Student: The target is a bacterial phospholipase/carboxylesterase/thioesterase domain-containing protein: MSKIVNGASLQPRSGNAPKKIVLLLHGFGSSGTDMISLAPQWQEALPDTLFLAPHAPQRCSMMGAGYQWWGLSGFAPSALAAGAASAAPAIDAFIDRKLAQYELTEADLALVGFSQGTMMALHVGLRRPRAVAAIVGYSGMLAGTLGLAHDASPKPPVLLVHGTADPVVPIAALHMSESDLKRLGVDVTTHVSYGVGHSVDPVGLRLGRDFIAEAFARLS
The starting nanobody, numbered sequentially, is: QVQLVETGGGLVQPGGSLKLSCAASGSISNLFSMGWYRQAPGKQRELVATMYSDGSTYSEDSVKGRFTISRDNAKNTVYLQMNSLKPEDTAVYYCNAVVKRRGFIDYWGQGTQVTVSS

Tutor: All structures and effects here are computed predictions, with no experimental confirmation.

Student: In the nanobody, Phe32 touches target Leu72 through Phe75, Tyr52 touches Gly74 and Phe75, and Arg102 grazes Gly29 and Met63 through Ala65. Tighter or looser predicted binding after p.Phe32Tyr+p.Tyr52His+p.Arg102His?

Tutor: Much looser, with no reliable pose. More polar rings may suit the surface around target Phe75 poorly, but the mutations can't be separated.

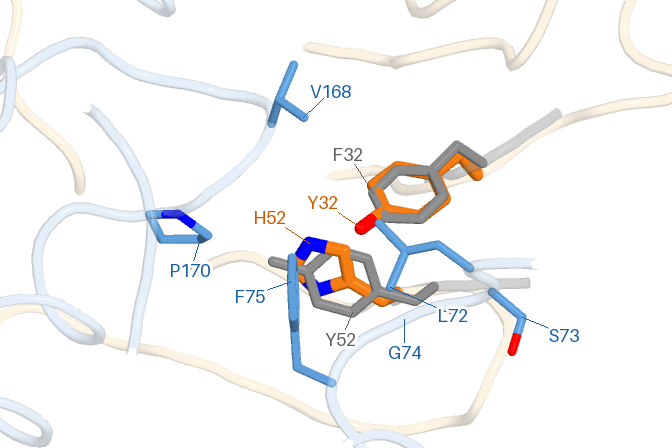
p.Phe32Tyr and p.Tyr52His near target Leu72–Phe75, with old side chains gray, new ones orange and target residues blue. Only one of the repeated predictions is pictured each time, with dashes for its possible hydrogen bonds; some don't hold up in repeat predictions, and the text doesn't count them.

Student: Ser53 hydrogen-bonds to target Ser73, and Gly103 to Gly29. Is p.Ser53Thr+p.Arg102His+p.Gly103Arg expected to increase affinity?

Tutor: No, a decrease is expected. The three new residues barely reach the target. Losing those hydrogen bonds probably outweighs new contacts with target Asp166 and Pro170.

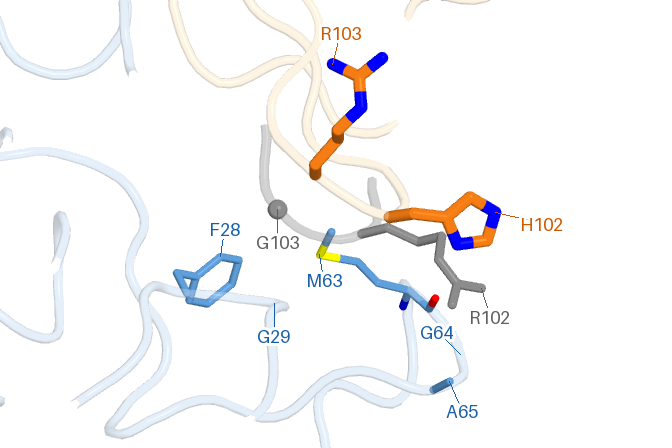
p.Arg102His and p.Gly103Arg near target Gly29 and Met63.

Student: Asp54 in CDR2 hydrogen-bonds to the target backbone from Ser73 to Ala76. Does p.Tyr52Trp+p.Asp54Leu+p.Arg102Trp raise, lower or preserve predicted binding?

Tutor: It lowers it sharply, and the pose is uncertain. Leucine's side chain cannot hydrogen-bond to that loop, though either tryptophan could also contribute.

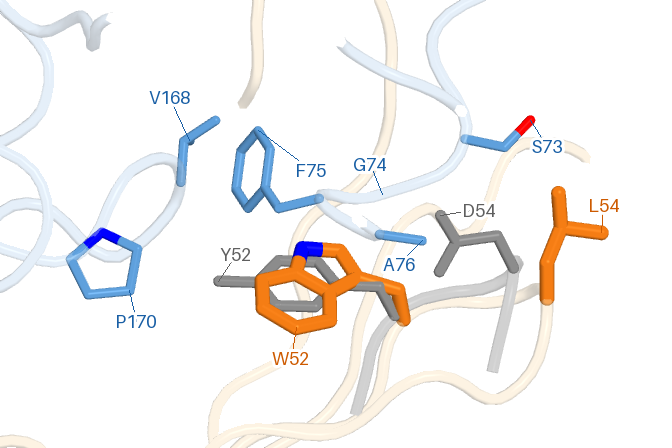
p.Tyr52Trp and p.Asp54Leu overlaid on the parent pose, near target Ser73–Ala76.

Student: Tyr58 rests against target Pro170 and Ala172. Relative to the parent sequence, would p.Ser53Gly+p.Tyr58Asp be expected to raise or lower binding?

Tutor: Lower it greatly, most likely. No dependable pose emerges. Aspartate would put a charge beside a nonpolar patch, and glycine may loosen CDR2.

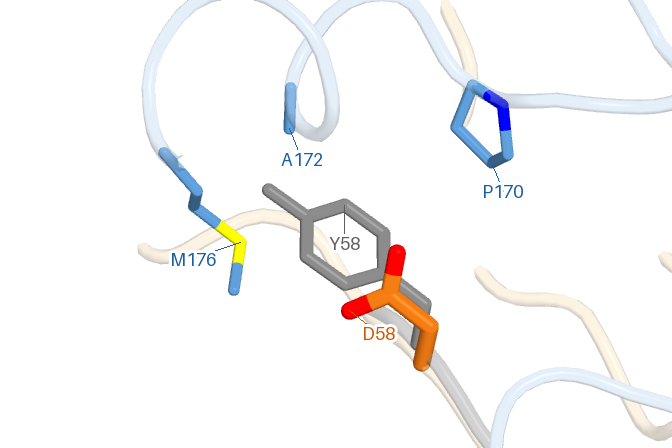
p.Tyr58Asp overlaid on the parent pose, near target Pro170, Ala172 and Met176.

Student: Asn30 contacts target Met62, and Val98 contacts Pro167 and Val168. Tighter or looser in the model after p.Asn30Leu+p.Asp54His+p.Val98Trp?

Tutor: Far looser, again without a trustworthy pose. Histidine may disrupt Asp54's hydrogen bonds, or tryptophan may crowd valine's place.

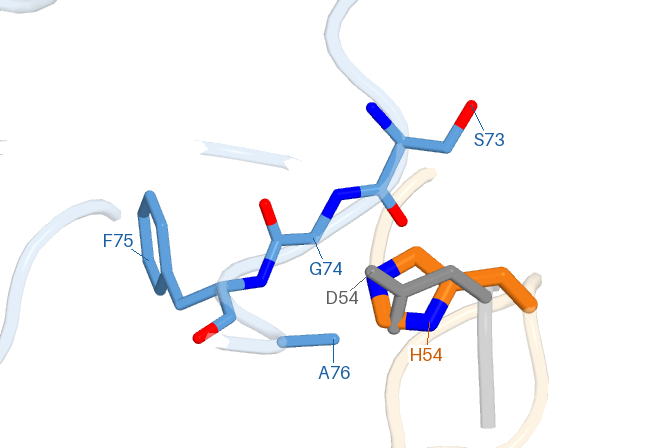
p.Asp54His overlaid on the parent pose, near target Ser73–Ala76.

Student: Is p.Val98Ala alone, at that same Pro167 and Val168 contact, expected to increase affinity?

Tutor: No, a large decrease is expected. Alanine loses target Pro167 and only brushes Val168. Valine's branched side chain apparently fills space that a methyl group cannot.

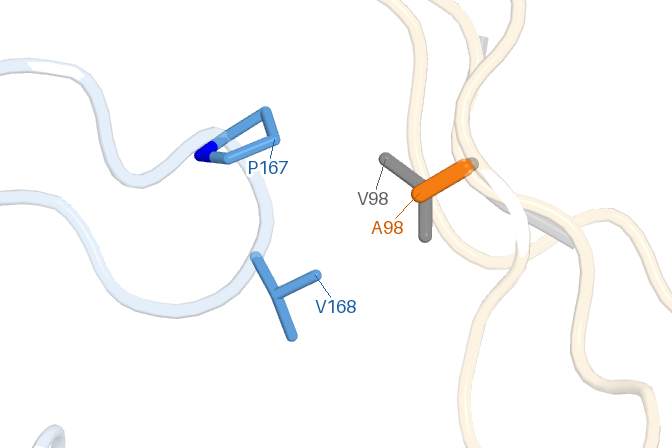
p.Val98Ala beside target Pro167 and Val168.

Student: In CDR1, Asn30 lies against target Met62, and Ser33 skims Pro167. Does p.Asn30Phe+p.Ser33Met raise, lower or preserve modelled binding?

Tutor: It lowers it. Both larger residues keep much the same contacts, so these don't explain the drop.

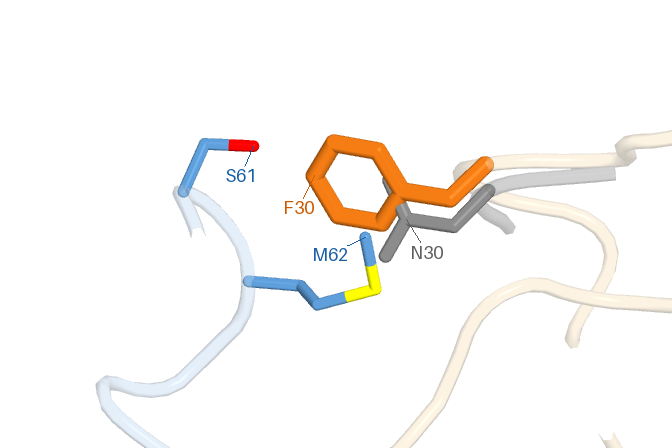
p.Asn30Phe beside target Ser61 and Met62.

Student: In CDR3, Lys100 touches target Phe28 and Met62 and hydrogen-bonds to Leu72's backbone, while Gly103 bonds to Gly29. Would p.Lys100Met+p.Gly103Arg be expected to raise or lower binding?

Tutor: Raise it, most likely, making this the parent sequence. Met100 and Phe104 now lie against target Met63, which Arg103 only grazes. Nonpolar packing may outweigh the lost hydrogen bonds, though neither mutation is isolated.

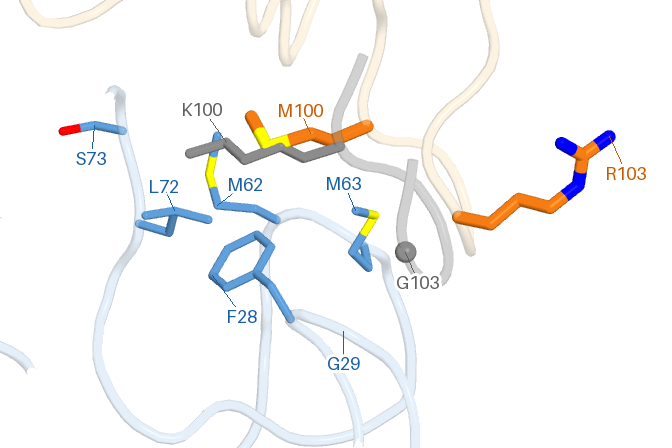
p.Lys100Met and p.Gly103Arg near target Phe28, Gly29, Met62 and Met63.

Student: Ser53 still bonds to target Ser73, and Met100 meets Met63. Tighter or looser predicted binding after p.Ser53Leu+p.Met100Arg?

Tutor: Looser. Leu53 keeps a backbone bond to target Ser73. Arg100 recovers lysine's old contacts, but it and Phe104 leave Met63. That fits a preference for an uncharged residue at 100, although leucine may share responsibility.

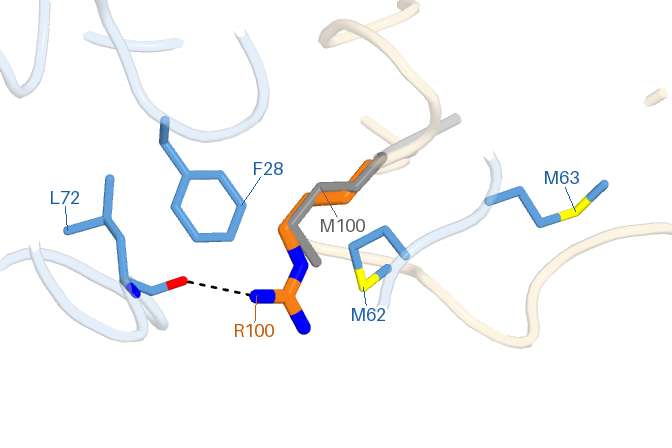
p.Met100Arg near target Phe28, Met62, Met63 and Leu72.

Student: Asn30 now hydrogen-bonds to the backbone of target Met62, and Arg102 to that of Met63. Is p.Asn30Thr+p.Arg102Ile expected to increase affinity?

Tutor: No, a steep decrease is expected. Both bonds vanish, leaving only glancing contacts. Branching close to the backbone may hinder these loops' approach.

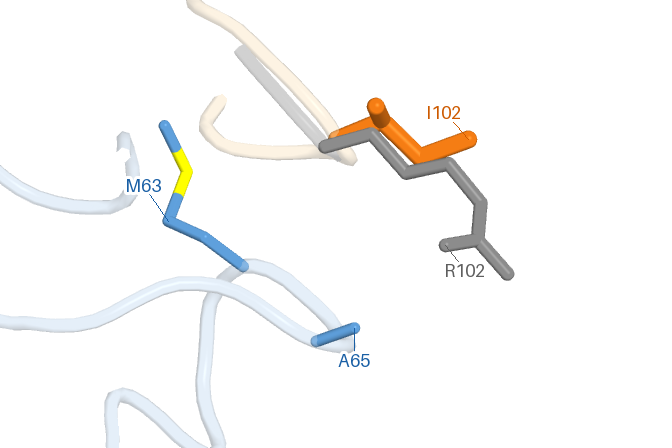
p.Arg102Ile near target Met63 and Ala65.

Student: Asp54 bonds to target Ser73 and Phe75, while Arg103 hardly touches Met63. Does p.Asp54Ile+p.Arg103Gly raise, lower or preserve predicted binding?

Tutor: It lowers it greatly, leaving no reliable pose. Every Asp54 replacement so far has done this, suggesting its short polar side chain matters, though each came with other mutations.

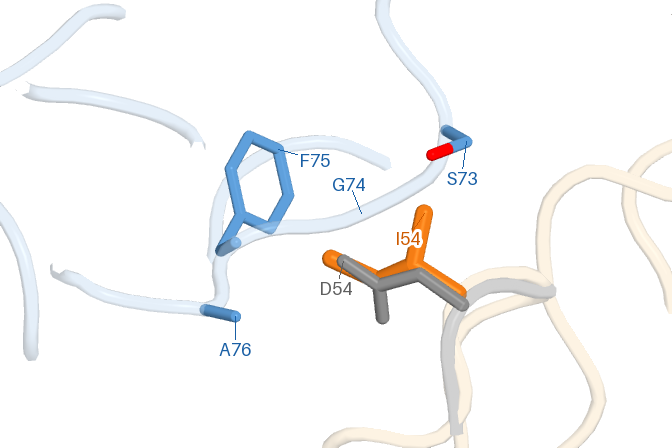
p.Asp54Ile overlaid on the parent pose, near target Ser73–Ala76.

Student: Phe32 covers target Ser73 through Phe75, Tyr52 touches Gly74, Phe75 and Pro170, and Arg102 bonds to Met63. Would p.Phe32Trp+p.Tyr52Phe+p.Arg102Gly be expected to raise or lower binding?

Tutor: Raise it, most likely, so all three are carried forward. Trp32 adds target Leu72 and Val168, hydrogen-bonding to the latter's backbone. Phe52 keeps tyrosine's contacts, and Gly102 keeps the backbone bond without a side chain. Tryptophan's larger ring plausibly helps by bridging two target loops, but the credit can't be divided.

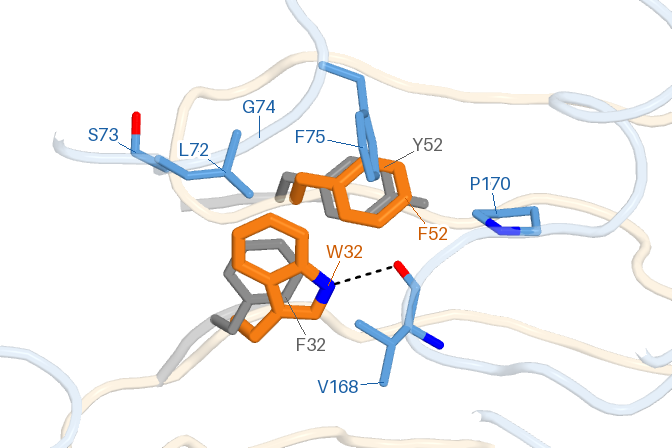
p.Phe32Trp and p.Tyr52Phe near target Leu72–Phe75, Val168 and Pro170.

Student: Phe52 and Tyr58 both touch target Phe75 and Pro170, Tyr58 also reaches Met176, and Gly102 bonds to Met63. Tighter or looser in the model after p.Phe52His+p.Tyr58Pro+p.Gly102Ser?

Tutor: Much looser. His52 loses target Gly74, Pro58 keeps only Pro170, and Ser102 loses the backbone bond. Reduced cover over this nonpolar patch is a likely contributor.

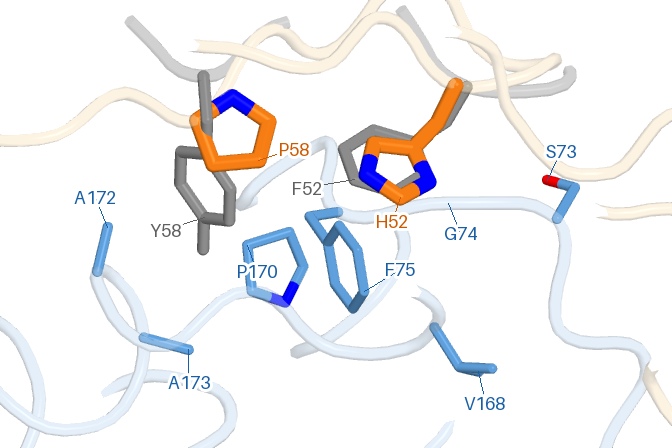
p.Phe52His and p.Tyr58Pro near target Phe75, Pro170 and Ala172.

Student: Ser53 hydrogen-bonds to the backbone of target Ser73. Is p.Ser53Phe expected to increase affinity?

Tutor: Yes, an increase is expected, and this becomes the parent sequence. Phe53 trades that bond for packing against target Met62, Ser73 and Gly74, displacing contacts made by Asn30 and Trp32. Ser33 and Tyr58 gain hydrogen bonds to target Pro167 and Phe75, respectively, and Thr50 meets Pro170. The ring seems to span a gap that threonine and leucine did not.

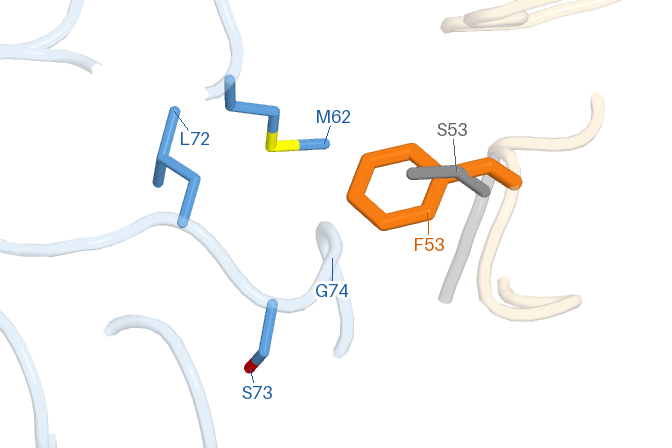
p.Ser53Phe near target Met62 and Leu72–Gly74.

Student: Phe52 sits against target Phe75 and Pro170. Does p.Phe52Tyr raise, lower or preserve predicted binding?

Tutor: It lowers it, so Phe52 stays. The ring keeps both contacts, but the Ser33, Thr50 and Tyr58 gains disappear. Accommodating the hydroxyl probably shifts the neighboring fit.

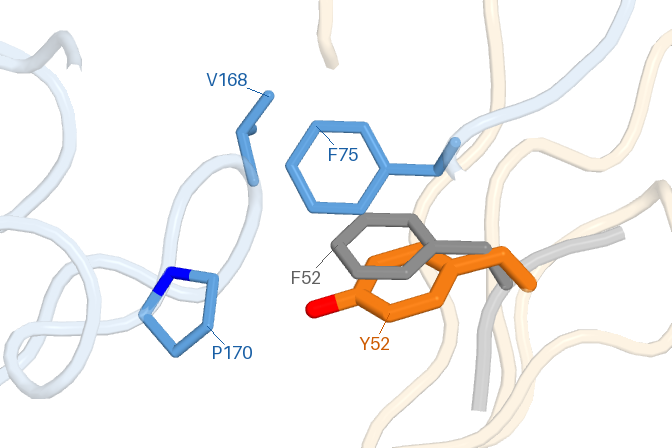
p.Phe52Tyr near target Phe75, Val168 and Pro170.

Student: Which design comes out best?

Tutor: The one carrying p.Phe32Trp+p.Tyr52Phe+p.Ser53Phe+p.Lys100Met+p.Arg102Gly+p.Gly103Arg, predicted to bind far better than the start, with a confidently modelled interface: QVQLVETGGGLVQPGGSLKLSCAASGSISNLWSMGWYRQAPGKQRELVATMFFDGSTYSEDSVKGRFTISRDNAKNTVYLQMNSLKPEDTAVYYCNAVVMRGRFIDYWGQGTQVTVSS

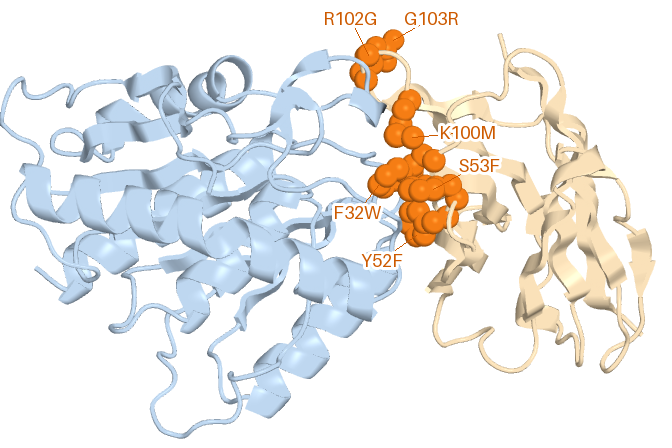
The final complex, with the target pale blue, the binder pale orange and changed side chains as orange spheres.

Student: What does this target want from a binder?

Tutor: The predictions favor aromatic cover over target Phe75, Val168 and Pro170, supplied by Trp32, Phe52 and Tyr58, with Phe53 reaching Met62. They favor Val98 against target Pro167, uncharged Met100 against Met62 and Met63, Asp54 hydrogen-bonding to the Phe75–Ala76 backbone, and a backbone at 102 that can bond to Met63.

The firmest evidence comes from single mutations: prefer phenylalanine to serine at 53 and to tyrosine at 52, and avoid shrinking Val98. More tentatively, the predictions argue against replacing Asn30 or Asp54, removing the ring at 58, or putting histidine at 52 or a positive charge at 100.